# Reading a Helical Interface: Worked Problems on a Four-Helix Bundle

The target is a four-helix bundle protein from the Parcubacteria group. The binder is a 66-residue miniprotein whose two main helices lie against it.

Target sequence: MFRFEELDIWRLSVDYGKGCYAIASEFPKHELFALGSQLRRASLSISNNIAEGSVGSSANFKKYINTAIGSVLETVNILNFAYEIGYINLDIKKEKYNQAELLIKKMRSFANSLD

Starting binder sequence: SLEEYRRFLKLIDNYMEDQEKFLLDIAGDSDDPEFLEIAARALRSAYKIAEAYAEKMRKKILEEDQ

Folding the sequences together gives this model.
Amino acid sequence: MFRFEELDIWRLSVDYGKGCYAIASEFPKHELFALGSQLRRASLSISNNIAEGSVGSSANFKKYINTAIGSVLETVNILNFAYEIGYINLDIKKEKYNQAELLIKKMRSFANSLD
Amino acid sequence: SLEEYRRFLKLIDNYMEDQEKFLLDIAGDSDDPEFLEIAARALRSAYKIAEAYAEKMRKKILEEDQ
Repeated sequence: MFRFEELDIWRLSVDYGKGCYAIASEFPKHELFALGSQLRRASLSISNNIAEGSVGSSANFKKYINTAIGSVLETVNILNFAYEIGYINLDIKKEKYNQAELLIKKMRSFANSLD
Repeated sequence: SLEEYRRFLKLIDNYMEDQEKFLLDIAGDSDDPEFLEIAARALRSAYKIAEAYAEKMRKKILEEDQ
């Protein structure tokens, strides 16, 4: 088991990212290389940045966590737009909004602990 | 039609308001300039998504009117 696998922010980012990735697969086929591709890429980037940052200095780790936060915000941008154009319903939008909010707050708290 | 385009522009306004509210909610009372910069970039990216789809809608409407 790698050290980053013990981190709550990594575990939560994997769970969140899996959900977003699955939602992207349900978008209309014409979005496969557009909005769907963007969501899938952002979904994987969250946990990957945490894992990559975990092997360096605290200052370096903080930079990767901030990049991961940006990827969470990108998933929210895409999901909320997907709601507006009818690809997902309100229940899904609310669920992912709440998960993203919790994940970002935990990531910010963790990054601040690194100084 | 022009009606479809007007409805889409209103959709964009609603979307941008929602994104701004989300980012403000996450930021809270924070003075963290690094997070505020990340949030500002995210807001700009949200507008780019909406703008790209507005262009698609405008093209589609023009094609249907011909």

The site is a helical surface of the target. Leu73, Val76, Tyr97 and Ile104 offer hydrophobic and aromatic surface, Asn77 and Asn80 offer polar groups, and Glu84, Lys93, Glu101 and Arg108 carry charge. Every structure and effect below is a model's prediction, likely but not verified by any measurement.

Each variant is built on the parent sequence, the best design so far. A variant predicted to be better becomes the new parent; any other is set aside.

## Helix 1 beside Asn77 and Glu84

Problem: Estimate whether L11K with Y15H, both on binder helix 1, improves, impairs, or maintains binding.

Solution: Likely impairs, by a wide margin. In the parent, Leu11 packs on target Glu84, while Tyr15 packs on Asn77, Asn80, Phe81 and Glu84 and its side chain bonds to the backbone of Asn77. The model finds no trustworthy placement for the variant. Losing a hydrophobic side chain at position 11 may contribute, but the pair cannot be separated.

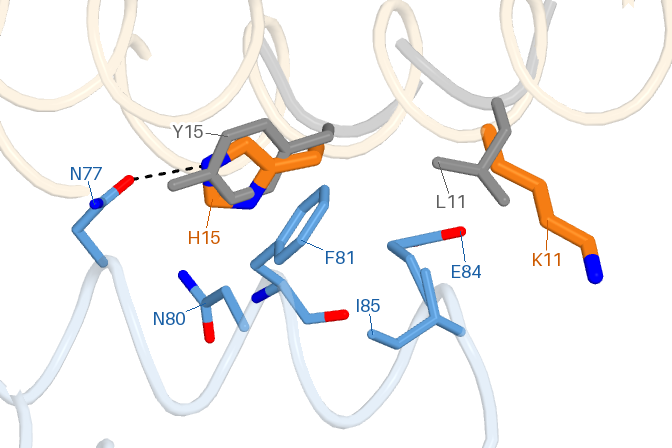
Close-up of L11K and Y15H near target Asn77, Asn80, Phe81, Glu84 and Ile85, with old side chains gray, new ones orange and target residues blue. Dashes in these pictures mark polar contacts in a single prediction; the text follows the consensus of the predictions, so the two can differ.

Problem: Rate Y15E with A27Q, both on helix 1, as positive, negative, or null for affinity.

Solution: Negative, most likely, and strongly so. Tyr15 has the contacts just described; Ala27 only grazes target Arg108. The variant's pose is too uncertain to show what replaces them. One plausible reason is repulsion, since Glu15 would bring a negative charge towards Glu84.

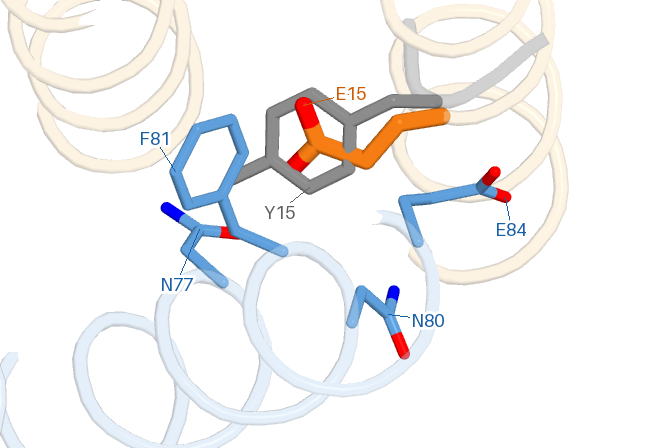
Close-up of Y15E near target Asn77, Asn80, Phe81 and Glu84.

Problem: With Y15K and A27V on helix 1, and Y53R and R58Y on helix 2, does the variant still hold onto the target as well as before?

Solution: No, it is predicted to hold on far less well. Besides Tyr15's contacts, the parent has Tyr53 packing on target Phe81 and hydrogen-bonding to Glu31; Arg58 touches nothing steadily. The new complex is not modelled reliably. Lysine lacks tyrosine's aromatic ring, which may matter, though four changes share the result.

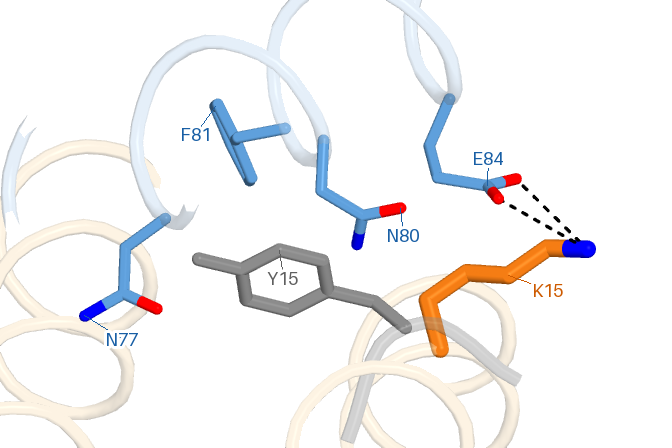
Close-up of Y15K near target Asn77, Asn80, Phe81 and Glu84.

## Where both helices meet Leu73 and Arg108

Problem: State how I26Y on helix 1 with I38T on helix 2 alters the interaction between the binder and the target.

Solution: The interaction is diminished, according to the prediction. Ile26 packs on target Glu101 and Ile104, and its backbone bonds to Arg108; Tyr26 packs on Ile69, Leu73 and Ile104 instead. Thr38 keeps contact with Asn66 through a hydrogen bond and adds packing on Ile69. Binder Ser30 also loses its hydrogen bond to Arg108, so weaker polar contact there may outweigh the gains.

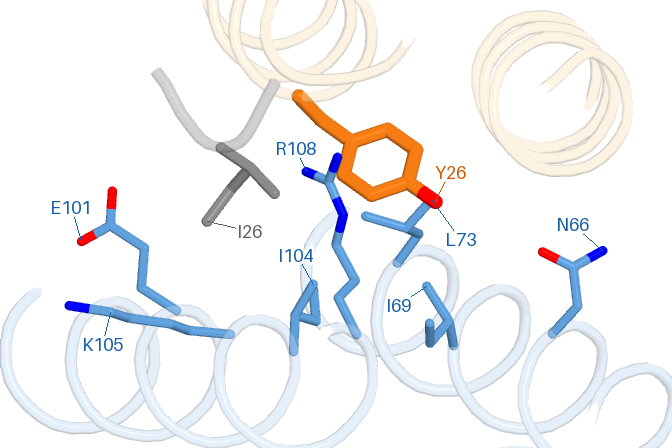
Close-up of I26Y near target Asn66, Ile69, Leu73, Glu101, Ile104, Lys105 and Arg108.

Problem: Estimate whether L11Y on helix 1, with F35E, A42T and S45Q on helix 2, improves, impairs, or maintains binding.

Solution: Likely impairs, and severely. In the parent, Phe35 packs on target Ile69 and Arg108, and Ala42 packs on Leu73 while its backbone bonds to Asn77. Leu11 packs on Glu84, and Ser45 lies at the margin of Asn77. No dependable pose emerges for the variant. Glu35 trades an aromatic ring for a charge beside Ile69, a possible cost among four changes.

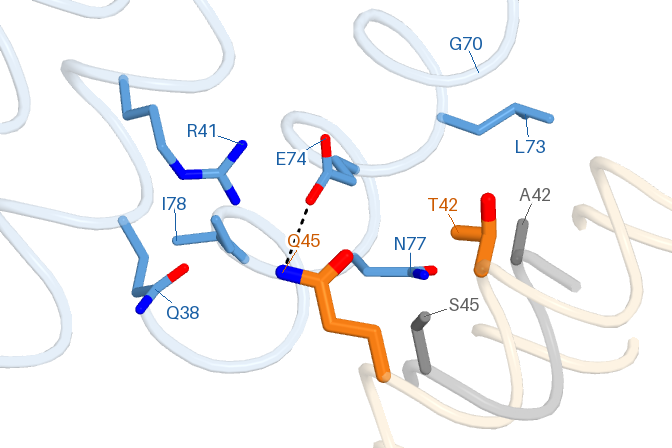
Close-up of A42T and S45Q near target Gln38, Arg41, Gly70, Leu73, Glu74, Asn77 and Ile78.

Problem: Rate N14E on helix 1 with F35I on helix 2 as positive, negative, or null for affinity.

Solution: Negative, most likely, with a large predicted loss. Asn14 sits at the fringe of target Glu84, and Glu14 puts a like charge there. Ile35 makes only marginal contact with Asn66, Ile69 and Arg108, where Phe35 packed firmly on the last two. Binder Ile12 gains packing on Phe81, but Ile26 loses Glu101. Charge repulsion at Glu84 is a likely contributor, though not an isolated one.

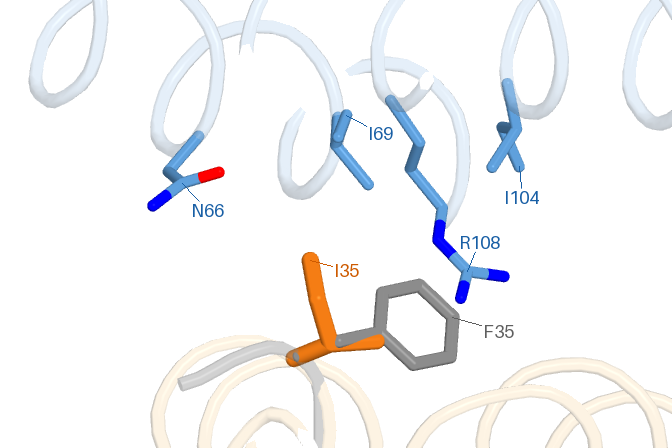
Close-up of F35I near target Asn66, Ile69, Ile104 and Arg108.

Problem: With F22L and A27K, both on helix 1, does the variant still hold onto the target as well as before?

Solution: No, the model expects a much weaker hold. Phe22 packs among target Leu73, Val76, Tyr97 and Ile104, while Ala27 hardly meets Arg108. The altered contacts cannot be read with confidence. Leucine is smaller than phenylalanine and not aromatic, so it may fill this hydrophobic patch less well; Lys27 could contribute too.

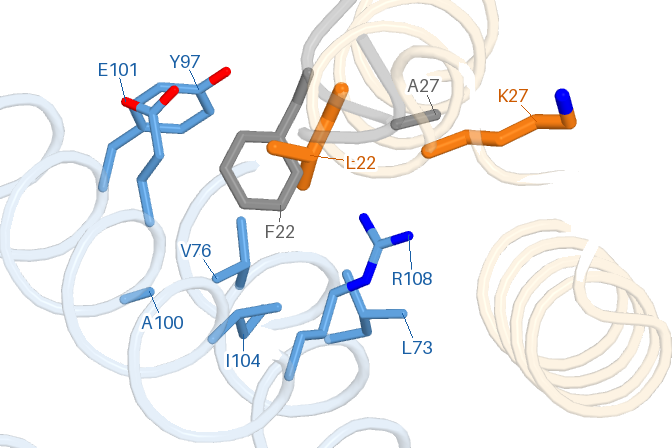
Close-up of F22L and A27K near target Leu73, Val76, Tyr97, Ala100, Glu101, Ile104 and Arg108.

Problem: State how E34T with A46N, both on helix 2, alters the interaction between the binder and the target.

Solution: The interaction is greatly diminished, by prediction. Glu34 hydrogen-bonds to target Asn66, and Ala46 packs on Asn77. What the new residues do is unclear, because the predicted complex is unreliable. Asparagine is bulkier than alanine and may crowd a close contact, but Thr34 is an equal suspect.

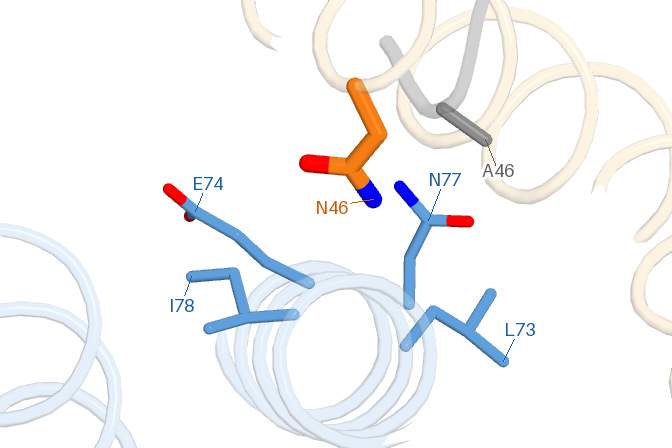
Close-up of A46N near target Leu73, Glu74, Asn77 and Ile78.

## The asparagine pair and its neighbors

Problem: Estimate whether Y15P with D18E, both on helix 1, improves, impairs, or maintains binding.

Solution: Likely impairs, by a wide margin. Tyr15 serves Asn77, Asn80, Phe81 and Glu84 of the target; Asp18 forms a salt bridge with Lys93 despite lying near the like charge of Glu84. The model cannot settle the variant's arrangement. Proline disrupts helices, which is probably damaging here, while D18E at least keeps the charge.

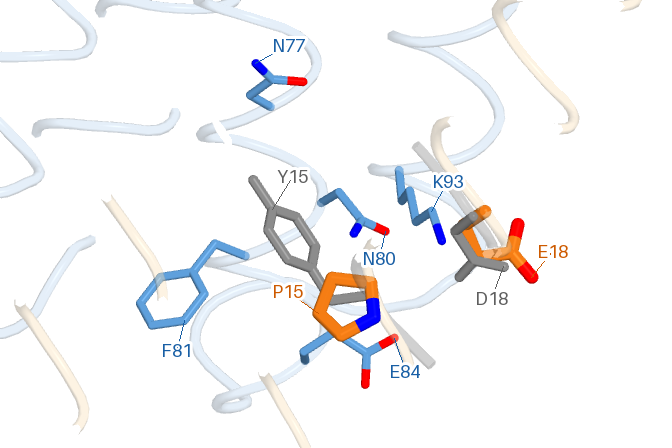
Close-up of Y15P and D18E near target Asn77, Asn80, Phe81, Glu84 and Lys93.

Problem: Rate Q19Y on helix 1 with F35D on helix 2 as positive, negative, or null for affinity.

Solution: Negative, most likely, and heavily. Gln19 hydrogen-bonds to target Asn77 and Asn80, and Phe35 packs on Ile69 and Arg108. Neither replacement has a trustworthy modelled position. Asp35 gives up aromatic packing for a small charged group, a plausible but unisolated cause.

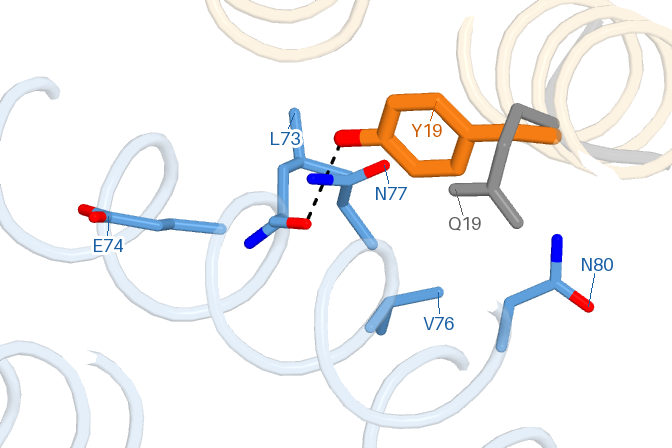
Close-up of Q19Y near target Leu73, Glu74, Val76, Asn77 and Asn80.

Problem: With Y15H on helix 1 and I49F on helix 2, does the variant still hold onto the target as well as before?

Solution: Yes, and even better, the model predicts. His15 keeps its packing on target Asn77, Asn80 and Phe81 and hydrogen-bonds to both asparagines, though it leaves Glu84. Ile49 packs on Asn77 and Phe81; Phe49 packs on Leu35, Ile78 and Phe81. Binder Asp18 gains Asn80 and Tyr97, while Gln19 loses its hydrogen bonds to the asparagines. The larger aromatic surface at position 49 may help. Y15H fared badly beside L11K, so its company matters. Both changes enter the new parent sequence.

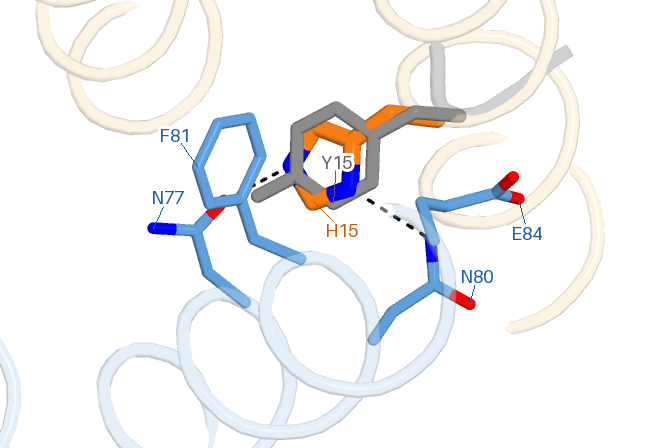
Close-up of Y15H near target Asn77, Asn80, Phe81 and Glu84.

Problem: State how Q19M on helix 1 with E34D on helix 2 alters the interaction between the binder and the target.

Solution: The interaction is greatly diminished, by prediction. In this parent, Gln19 packs on target Val76 and Asn77 and its side chain bonds to Tyr97 and the backbone of Asn77. Met19 keeps only the packing. Asp34 retains Glu34's salt bridge with Lys62, but binder Asp18 loses Tyr97 and Asp32 loses its salt bridge with Arg108. These losses fit the direction, yet do not clearly explain its size.

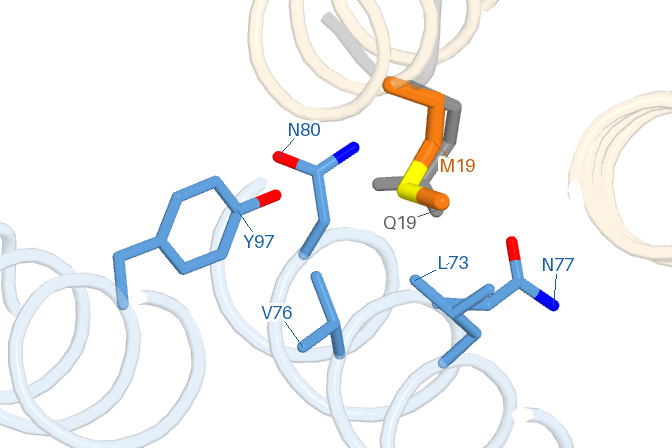
Close-up of Q19M near target Leu73, Val76, Asn77, Asn80 and Tyr97.

Problem: Estimate whether Q19M, D25R and A27V on helix 1, with Y53A on helix 2, improves, impairs, or maintains binding.

Solution: Likely improves. Met19 again keeps the packing on target Val76 and Asn77 without the hydrogen bonds. Asp25 has no steady contact in the parent, whereas Arg25 packs on Glu101 and forms a salt bridge with it. Ala53 still packs on Phe81, and Val27 adds nothing steady. Opposite charges at Arg25 and Glu101 are a reasonable explanation, but the four changes are untested singly. All four join the parent sequence.

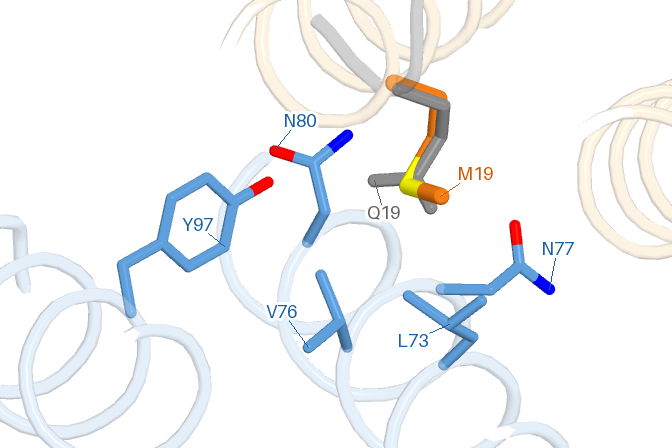
Close-up of Q19M near target Leu73, Val76, Asn77, Asn80 and Tyr97.

## The hydrophobic and aromatic contacts

Problem: Rate F8E, I12L, F22L and R25N, all on helix 1, as positive, negative, or null for affinity.

Solution: Negative, most likely, by a large margin. Phe8 lightly touches target Phe81 and Ile85, Ile12 packs on Phe81, and Phe22 packs on Leu73, Val76 and Tyr97. Arg25 pairs with Glu101, and neutral Asn25 cannot keep that salt bridge. That may be one cause of four; the uncertain pose shows no more.

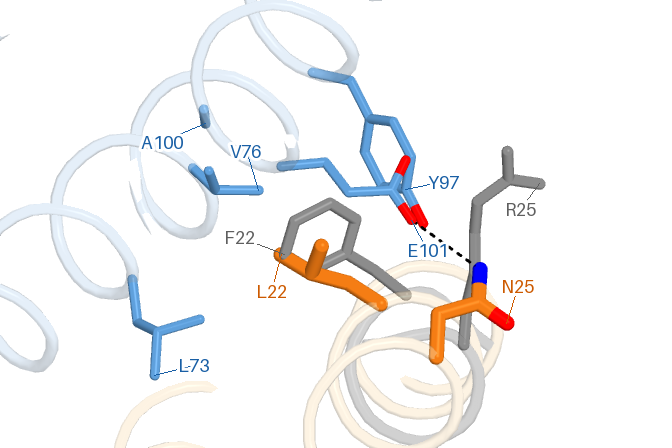
Close-up of F22L and R25N near target Leu73, Val76, Tyr97, Ala100 and Glu101.

Problem: With F8I and F22Q on helix 1, and F35L and F49Q on helix 2, does the variant still hold onto the target as well as before?

Solution: No, a far weaker hold is predicted. Phe22 has its hydrophobic patch, Phe35 packs on target Ile104 and Arg108, and Phe49 packs on Leu35 and Phe81. The variant has no reliable pose. Removing four aromatic rings at once probably strips away much of the packing, without showing which ring matters most.

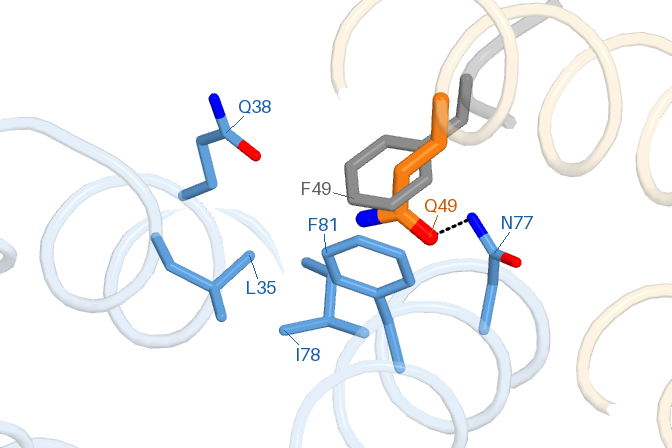
Close-up of F49Q near target Leu35, Gln38, Asn77, Ile78 and Phe81.

Problem: State how M19S and I26L on helix 1, with F35M and F49N on helix 2, alters the interaction between the binder and the target.

Solution: The interaction is greatly diminished, the model suggests. Met19 packs on target Val76 and Asn77, Ile26 on Leu73, Phe35 on Ile104 and Arg108, and Phe49 on Leu35 and Phe81. Their replacements cannot be placed confidently. Small, polar Ser19 and Asn49 probably pack less well, whereas Leu26 and Met35 stay hydrophobic.

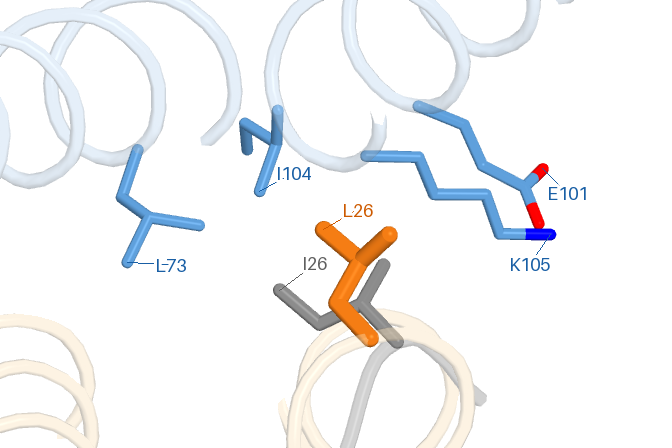
Close-up of I26L near target Leu73, Glu101, Ile104 and Lys105.

## The Glu84 edge and the outer face

Problem: Estimate whether L11A on helix 1 with F35Y on helix 2 improves, impairs, or maintains binding.

Solution: Likely impairs, though less drastically than many variants above. Leu11 packs on target Glu84 and Ile85; the smaller Ala11 keeps only Glu84, a plausible source of loss. Tyr35 retains Phe35's packing on Ile104 and Arg108. Binder Asn14 gains packing and a hydrogen bond at Glu84, but Asp32 loses its salt bridge with Arg108.

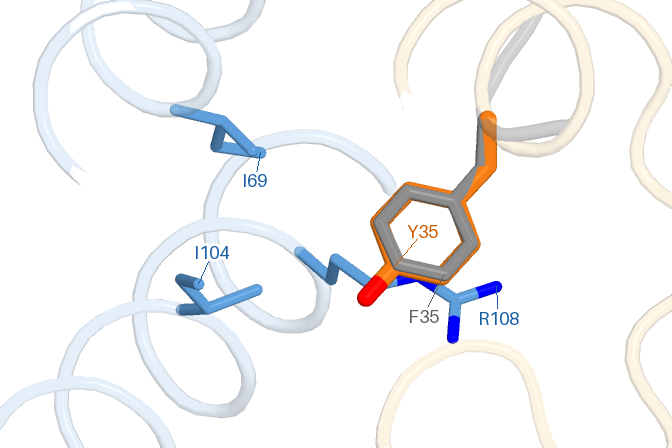
Close-up of F35Y near target Ile69, Ile104 and Arg108.

Problem: Rate I12L with N14R, both on helix 1, as positive, negative, or null for affinity.

Solution: Positive, most likely. Leu12 packs on target Phe81 just as Ile12 does. Asn14 only skirts Glu84, while Arg14 forms a salt bridge with it, and binder Leu11 gains packing on Phe81. Charge attraction at Glu84 probably helps, though I12L is not tested apart from it. Both changes enter the parent sequence.

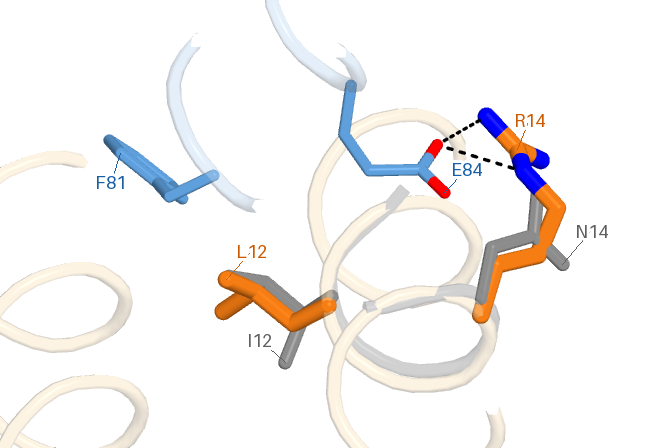
Close-up of I12L and N14R near target Phe81 and Glu84.

Problem: With K48R and A52V, both on helix 2, does the variant still hold onto the target as well as before?

Solution: Yes, just as well, by prediction. None of the old or new side chains makes steady contact with the target, which fits the absence of a clear effect. The parent sequence stands.

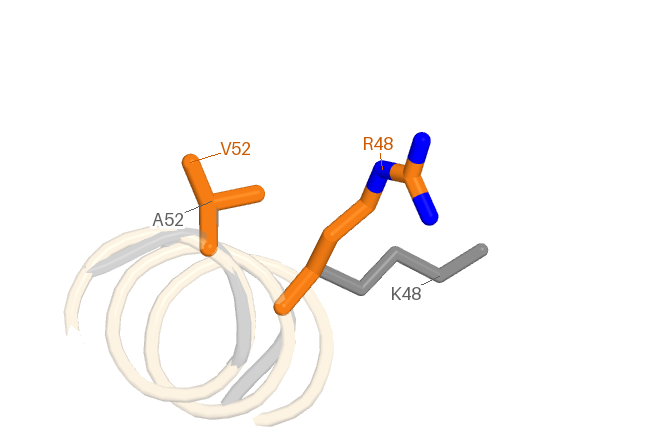
Close-up of K48R and A52V, with no target residue close enough to be drawn.

## What this target wants from a binder

The best design overall carries I12L, N14R, Y15H, Q19M, D25R, A27V, I49F and Y53A, and is predicted to bind far better than the start.

Final binder sequence: SLEEYRRFLKLLDRHMEDMEKFLLRIVGDSDDPEFLEIAARALRSAYKFAEAAAEKMRKKILEEDQ

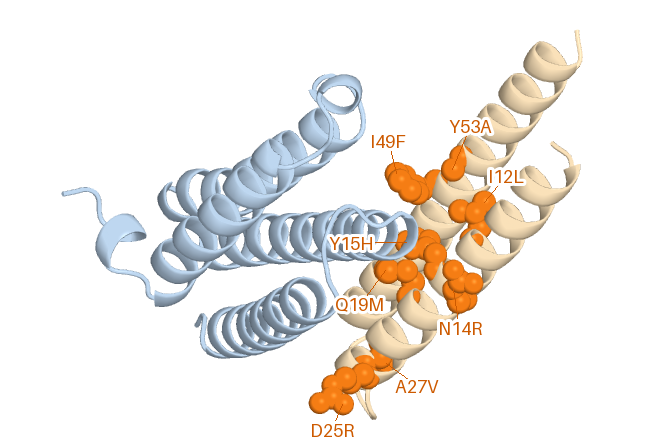
The whole final complex, with the target pale blue, the binder pale orange and the side chains that differ from the start shown as orange spheres.

The predictions favor a hydrophobic core on the binder. Phe22 meets target Leu73, Val76 and Tyr97, and Phe35 meets Ile104 and Arg108. No replacement tried at either position comes out ahead, although each was tested alongside other changes. Leu11 is best kept too: lysine, tyrosine and alanine all appear in weaker variants. At position 49, phenylalanine suits Leu35 and Phe81, while variants with glutamine or asparagine there do poorly.

Charge should complement the target. Arginine at positions 14 and 25 faces Glu84 and Glu101, and Asp18 pairs with Lys93. Glutamate at position 14 is best avoided. At position 15, histidine can serve Asn77 and Asn80, but its result depends on its partners; glutamate, lysine and proline all occur in much weaker variants.

Position 19 is less settled. Methionine packs on Val76 and Asn77, yet appears in both a stronger and a much weaker variant. On helix 2, Glu34, Ala42 and Ala46 are safest left alone, since the variants that change them lose heavily, though never in isolation. Positions 48 and 52, away from the target, appear tolerant of the changes tried.